Scientist: The target is snake regulator of G protein signaling 10: MFTRAVSRLSRKRPPSEITDNDSKPCSSHQILNGTTRWAQSLESLLEDPEGVKKFRDFLKREFSEENVLFWQACEEFKKIQDEKQMKAKANEIYKHFLSNKASYQVNVEGQSRLDESILEKPHPLMFQKLQDQIFNLMKYDSYNRFLKSDTFLKLKETEEQEENSPDSQTAAKRASRIYNT

The starting minibinder is: WEERLIEEAAELLQEFEERLQARLARRDADDDFFDDDDDDDGPFTEEELAALYRWQRARQIFRKLLQEAREGGAGSPRFREALNAFYRIVRR

Here is the predicted structure of the unmutated complex.
């Protein structure tokens, strides 16, 4: 019973798969940098190195930075093409995040299916199901709190003030007015 | 003293888990069939999901407390911050 509940937490959740919390959607999605991009989705946040840095700082204050570190390690793992490097990285990920003695152990189900025999014959997607669990855990919990955090809101306010300066906004917003109506 | 703090934290975590498990068992008495192989079917209420996420955070922080205690850092500000965050989660 409790294991079933934990599995559900780690799965993709159906409500708001299309996130609306930042969506007054218009062409601003295409000009995206900074906090506007981060607020569109966790995917967009994780694609931006500055976004990851701010999110990791937030997770560190919540004692869960290993979640994003694990996610990133799995992304790097999937890009490895050399078998020796892949095996070394797989062992590193297992020892760092998944073993019972890991310093950065993450909360995932099914890590026992990654026994030491699969570490001998790794493949690029061997961590994918675990990575998806951690992504969903962040998406439906930590990410929502990050978007409501003082740190994020202050960064957003600062960017909006800079965006409203005459020099920085002139080309984009004046062009849209020219073709209006 | 570190050991006593860790033991108290472990007891609180277990009590939180038991309360959560009892709550879920009452709602799931007739629902085992519906939770079969559906990966997006989440019958949990918002309060139940929030409690499950708090439980996940509490487990994660508890491991940090154990790590800090083993490394001799239990008097550190980071250990105290983690302990306070832990209590804030499990005392609900």
């Amino acid at each position: 019973m409790f294991t079933r509940a934990v599995s559900r937490l780690s799965r993709k959740r159906p409500p708001s798969e299309i996130t609306d919390n930042d969506s007054k959607p218009c062409s601003s999605h295409q000009i995206l940098n900074g906090t506007t991009r981060w607020a569109q989705s966790l995917e967009s946040l994780l694609e931006d190195p500055e976004g990851v840095k701010k999110f990791r700082d937030f997770l560190k204050r919540e004692f869960s930075e290993e979640n994003v570190l694990f996610w990133q390690a799995c992304e790097e793992f999937k890009k490895i093409q050399d078998e020796k490097q892949m095996k070394a990285k797989a062992n590193e990920i297992y020892k760092h995040f998944l073993s019972n003695k890991a310093s950065y152990q993450v909360n995932v189900e099914g890590q026992s299916r990654l026994d030491e025999s699969i570490l001998e014959k790794p493949h690029p997607l061997m961590f994918q199901k675990l990575q998806d669990q951690i992504f969903n855990l962040m998406k439906y919990d930590s990410y929502n709190r990050f978007l409501k955090s003082d740190t994020f809101l202050k960064l957003k306010e600062t960017e909006e003030q800079e965006e409203n300066s005459p020099d920085s906004q002139t080309a984009a917003k004046r062009a849209s007015r020219i073709y209006n109506t | 003293w570190e050991e006593r703090l860790i033991e108290e934290a472990a007891e609180l975590l277990q009590e939180f888990e038991e309360r959560l498990q009892a709550r879920l068992a009452r709602r799931d008495a007739d629902d085992d069939f519906f939770d079969d192989d559906d990966d997006d079917d989440g019958p949990f209420t918002e309060e139940e999901l929030a409690a499950l996420y708090r439980w996940q955070r509490a487990r994660q922080i508890f491991r940090k407390l154990l790590q800090e205690a083993r490394e001799g850092g239990a008097g550190s500000p980071r250990f105290r911050e983690a302990l306070n965050a832990f209590y804030r989660i499990v005392r609900r």

How does it sit?

Colleague: Every structure and binding effect here is computed, not measured. The binder's first helix lies against the target's N-terminal end, around Phe2. Its second helix runs past target Leu9, Leu137 and Tyr140 and hydrogen bonds to the loop carrying Asn107. Its third helix covers target Phe63.

Scientist: Do the binder replacements Asp35Gly, Phe44Tyr, Trp55Phe and Arg59Gln strengthen its hold?

Colleague: No, predicted binding weakens. Tyr44 in the binder's loop loses target Ala5, and the smaller Phe55 loses target Val6. Gln59 gains a hydrogen bond to target Asn107, but binder Gln56 loses one. Thinner hydrophobic packing may be the cost.

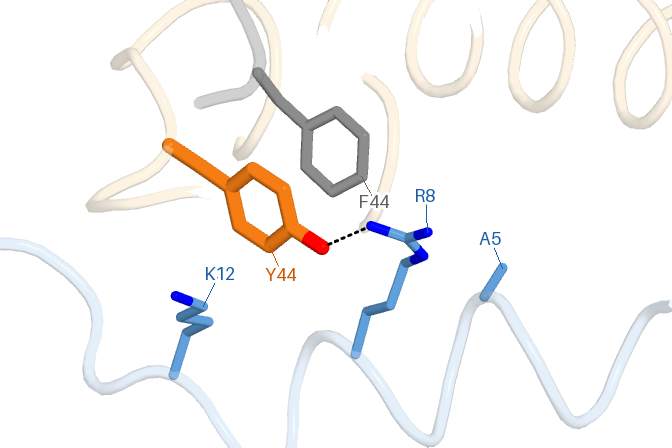
Phe44Tyr near target Ala5, Arg8 and Lys12, with the old side chain gray, the new orange and target residues blue. These views use one predicted model apiece and draw its polar contacts as dashes; some don't hold up in repeat predictions, and the text doesn't count them.

Scientist: What do Ala25Met and Glu81Phe do to the interaction?

Colleague: They are predicted to loosen it greatly, leaving no reliable pose. The original residues only graze target Met1 and Phe63, so their contacts don't explain it.

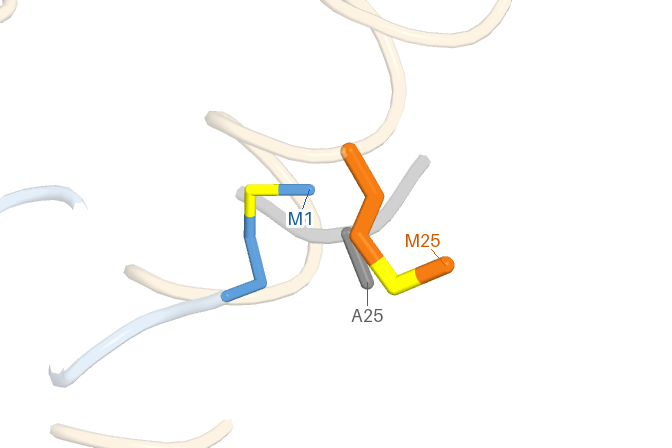
Ala25Met near target Met1.

Scientist: Would the Glu17Asp and Gln21Ala variant bind less well than the working design?

Colleague: Yes, far less well in the prediction. Both original residues rest on target Phe2 and both replacements are shorter, but the pose becomes too uncertain to show what is lost.

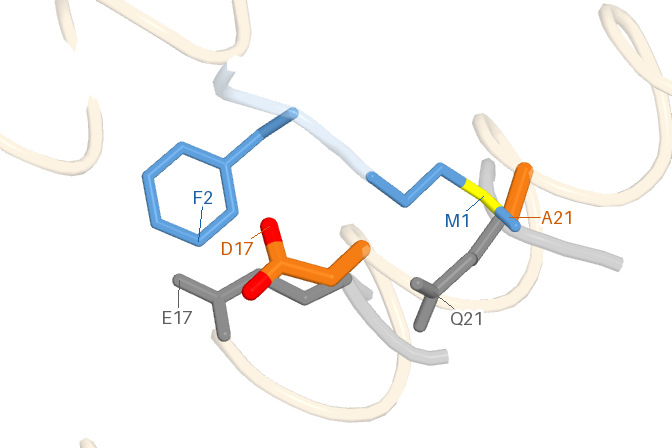
Gln21Ala and Glu17Asp near target Met1 and Phe2.

Scientist: Which binds more tightly, the working design or a variant with Gln56Arg and Ala82Leu?

Colleague: The variant is predicted to, and it becomes the working design. Arg56, in the second helix, keeps its contact with target Leu137 and hydrogen bonds to the backbone of target Asn107, a loop that binder Arg59 and Gln60 also newly bond to. Leu82 offers target Phe63 more hydrophobic surface than alanine. Either replacement could be responsible.

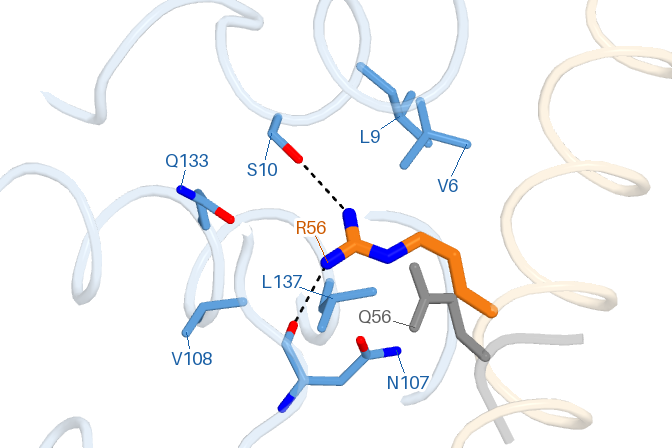
Gln56Arg near target Asn107 and Leu137.

Scientist: Would I regret ordering Leu49Arg with Leu52Tyr?

Colleague: No, predicted binding improves, and both are carried forward. Leu49 only brushes the target, whereas Arg49 lies against target Tyr140; arginine's long, flat-ended side chain suits an aromatic ring. Tyr52 keeps target Leu9 and adds Val6, plausibly covering that hydrophobic patch better.

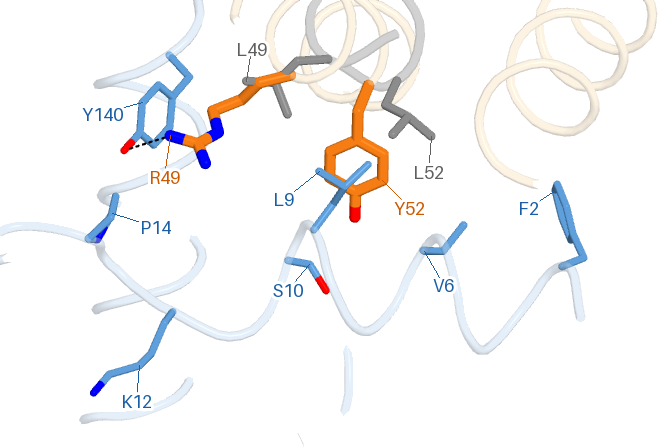
Leu52Tyr and Leu49Arg near target Val6, Leu9 and Tyr140.

Scientist: Do Glu46Asp and Arg59Gln strengthen the hold?

Colleague: No, predicted binding stays roughly where it is. Position 46 has no lasting contact either way. Gln59 gives up arginine's salt bridge to target Glu109 and hydrogen bond to Asn107, so those appear dispensable.

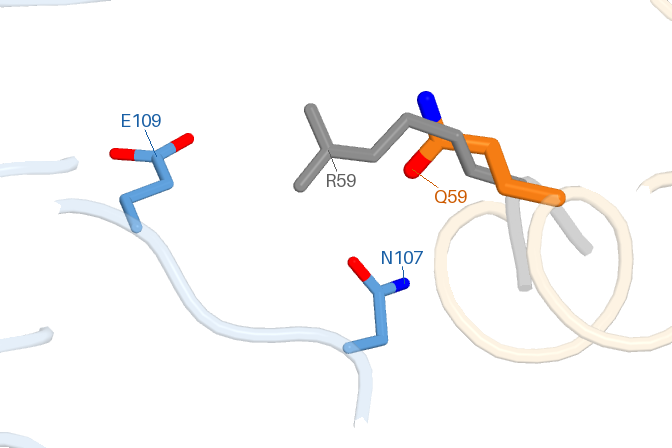
Arg59Gln near target Asn107 and Glu109.

Scientist: What do Glu17Arg, Gln21Val, Asp30Glu and Tyr53Ala do?

Colleague: Nothing notable; the modelled interaction holds. Positions 17 and 21 both let go of target Phe2, so losing that contact seems insufficient to explain their earlier result. Position 30 stays clear of the target. Ala53, despite its size, still meets target Leu137 and Tyr140, trading Asn136 for Asp141.

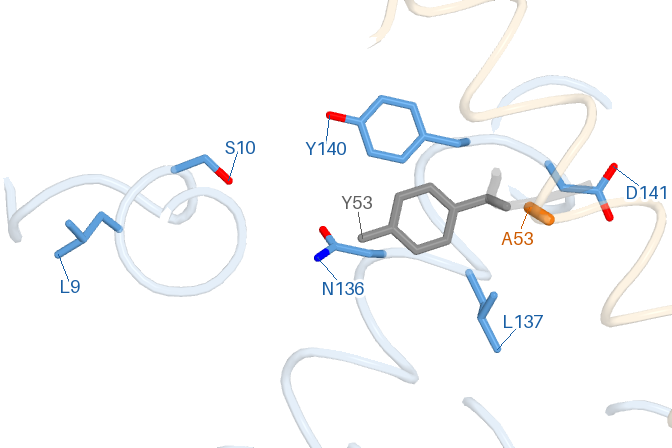
Tyr53Ala near target Asn136, Leu137, Tyr140 and Asp141.

Scientist: Would Arg59Gln with Leu65Ala bind less well?

Colleague: No, about as well, by prediction. This time Gln59 keeps the hydrogen bond to target Asn107 and loses only the salt bridge. Neither residue at 65 engages the target.

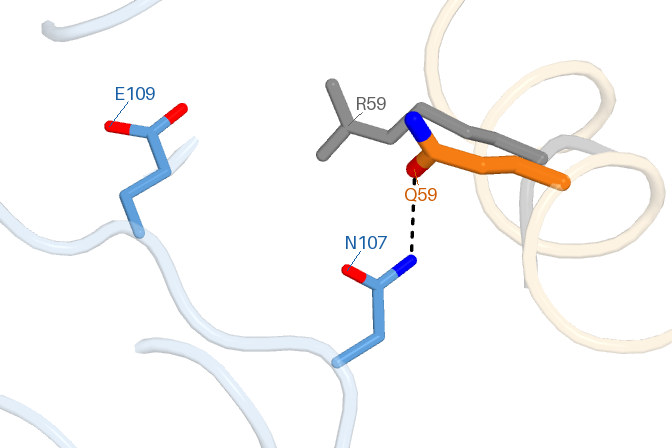
Arg59Gln beside target Asn107 and Glu109.

Scientist: Compare the working design with a variant carrying Tyr53Ala, Arg59Gln, Gln60Ser and Ala85Leu.

Colleague: The variant is predicted to bind more tightly, and it takes over as the working design. Leu85, in the third helix, covers target Glu62 as well as Phe63. Ala53 sits against target Leu137, Tyr140 and Asp141, and binder Tyr52 now also reaches Leu137. Gln59 bonds to target Asn107, while Ser60 gives up glutamine's hydrogen bonds to target Glu66 and Gln105. Better packing may outweigh those bonds. Ala53 and Gln59 bring no gain in earlier combinations, which hints at Leu85 or Ser60, though neither is isolated.

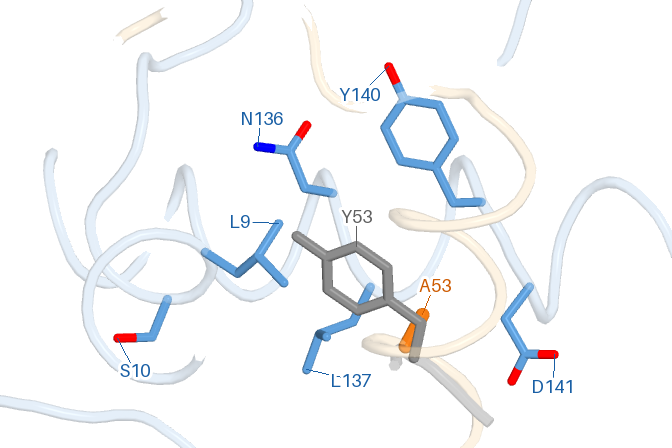
Tyr53Ala beside target Leu137, Tyr140 and Asp141.

Scientist: Would I regret ordering Glu17Tyr, Gln21His, Arg63Thr and Arg78Phe?

Colleague: Probably; predicted binding gets much worse, with no trustworthy pose. The original residues touch target Phe2, Thr3, Gln105 and Phe63 respectively. Disturbing all three helices at once may be too much, but no single replacement can be blamed.

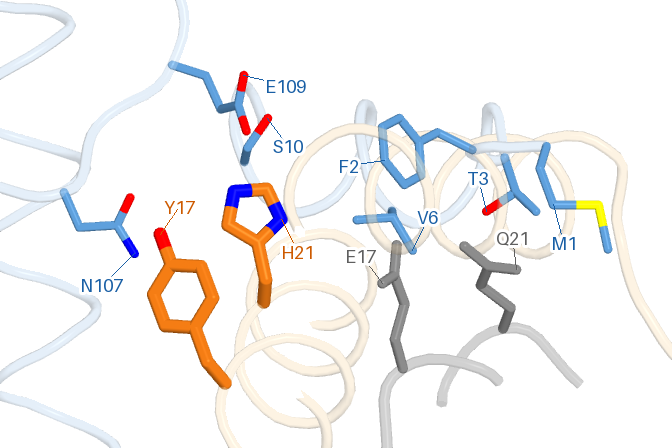
Gln21His and Glu17Tyr, laid onto the earlier design's pose, near target Phe2 and Thr3.

Scientist: Do Asp40Glu and Glu46Gln strengthen the hold?

Colleague: No, predicted binding is about level. Glu40 in the loop loses a glancing contact with target Lys12. Gln46 settles against target Tyr140, while binder Leu24 and Trp55 slip off target Val6, so the changes may offset each other.

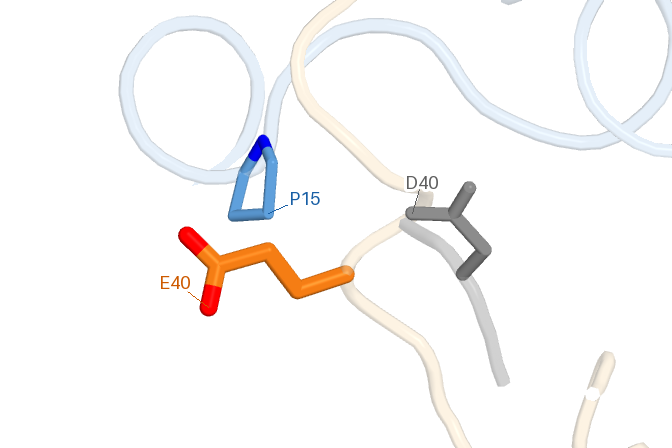
Asp40Glu near target Pro15, with the old binder laid onto the new pose.

Scientist: What do Gly42Ala and Glu81Ala do to the interaction?

Colleague: It is predicted to hold as it is. Position 42 loses only a faint touch on target Lys12. Ala81 still rests on target Phe63, suggesting that glutamate's charge is unnecessary there.

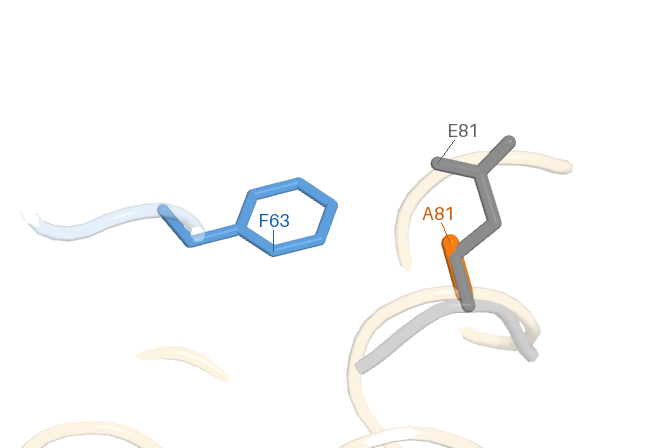
Glu81Ala near target Phe63.

Scientist: Would Asp38Pro with Gly42Ala bind less well?

Colleague: No, it is expected to bind about as well. Both replacements should stiffen the binder's loop, but neither makes a lasting target contact.

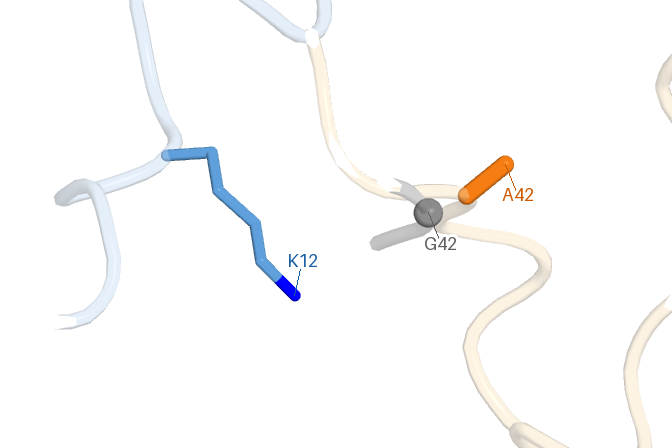
Gly42Ala near target Lys12.

Scientist: Which binds more tightly, the working design or Asp38Pro with Glu81Ala?

Colleague: Neither; they look equivalent in the predictions. Pro38 merely skims target Arg4 and Arg8, and Ala81 again keeps target Phe63.

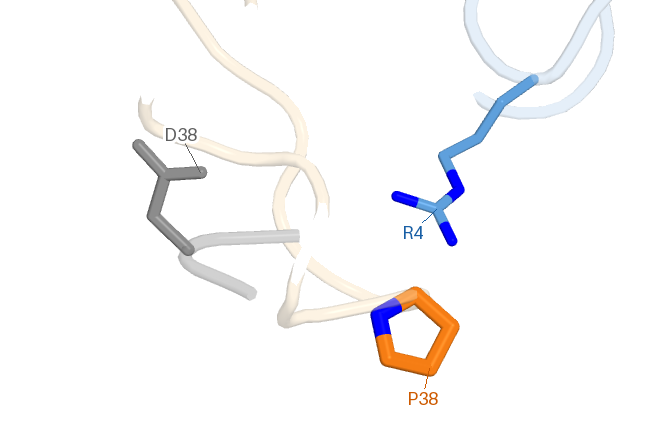
Asp38Pro near target Arg4, with the old binder laid onto the new pose.

Scientist: Would I regret ordering Asp41Glu, Tyr52Met, Ala53Leu and Leu85Ala?

Colleague: Probably; predicted binding is far worse, and the binder shifts position. Met52 loses all of tyrosine's packing on target Val6, Leu9, Ser10 and Leu137. Leu53 loses target Leu137, Ala85 loses target Glu62, and Glu41 drops a marginal contact. Stripping the hydrophobic centre is a plausible cause. Bulk at 53 alone is a doubtful one, since earlier designs accommodate tyrosine there.

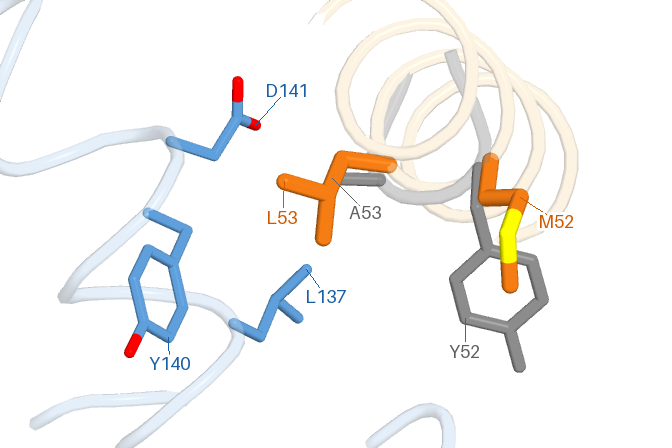
Ala53Leu and Tyr52Met near target Leu137, Tyr140 and Asp141, with the old binder laid onto the new pose.

Scientist: Do Leu24Phe, Asp41Ser, Ile61Arg and Lys64Ser strengthen the hold?

Colleague: No, predicted binding is much weaker, and no dependable pose emerges. Leu24 fits against target Ala5, Val6 and Leu9, where a ring might crowd. Lys64 bonds to target Phe63's backbone and pairs with Glu66, which short, neutral serine is unlikely to match. Asp41 and Ile61 hardly meet the target. The cause remains uncertain.

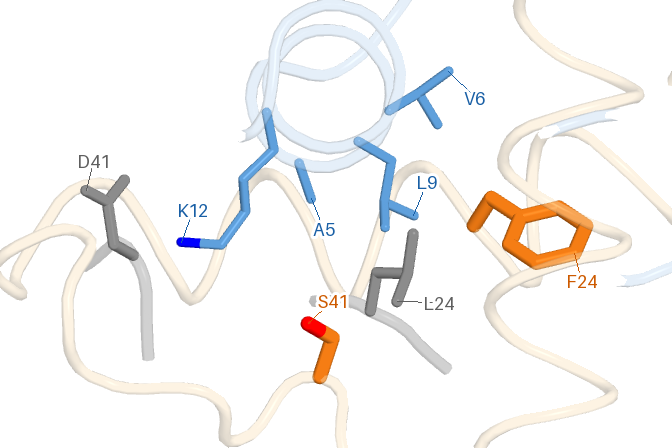
Leu24Phe and Asp41Ser, laid onto the earlier design's pose, near target Ala5, Val6, Leu9 and Lys12.

Scientist: What do Asp38Pro and Glu46Asp do?

Colleague: Little changes in predicted binding. Pro38 stays away from the target, and Asp46 grazes target Tyr140 just as glutamate does.

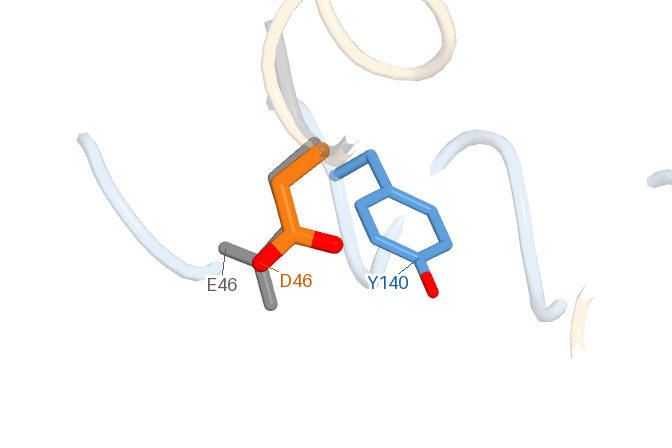
Glu46Asp near target Tyr140.

Scientist: Which design comes out best overall?

Colleague: The one carrying Leu49Arg, Leu52Tyr, Tyr53Ala, Gln56Arg, Arg59Gln, Gln60Ser, Ala82Leu and Ala85Leu. It has a confidently modelled interface and is predicted to bind far better than the start: WEERLIEEAAELLQEFEERLQARLARRDADDDFFDDDDDDDGPFTEEERAAYARWRRAQSIFRKLLQEAREGGAGSPRFRELLNLFYRIVRR

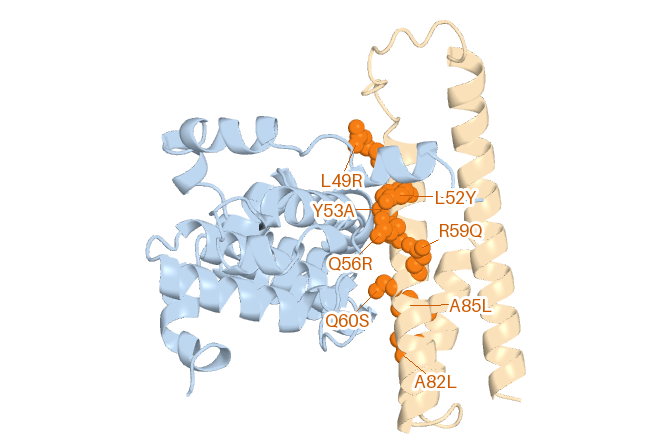
The final complex, with the target pale blue, the binder pale orange and side chains that differ from the start as orange spheres.

Scientist: So what does this target want from a binder?

Colleague: The predictions favor two well-covered hydrophobic patches with polar contacts between them, though the replacements come in groups, so individual roles are inferred. On the first patch, binder Leu24 and aromatic Tyr52 cover target Val6 and Leu9, Ala53 is enough against target Leu137, and Arg49 lies on target Tyr140. On the second, leucines at binder 82 and 85 pack against target Phe63.

Between them, the favored design uses long, positive side chains: binder Arg56 for target Asn107 and Glu109, Arg57 for Asp141, Arg63 for Gln105, and Lys64 for Glu66. Binder positions 38, 40, 42 and 46 tolerate the replacements tried without predicted gain, 59 accepts glutamine, and 81 accepts alanine.

The predictions argue against shrinking binder Tyr52 and Leu85 together, and against combinations that replace Arg63 or Lys64 with short side chains. New aromatic rings at binder 17, 24, 78 or 81 also call for caution, since each appears only in a variant that loses a reliable pose.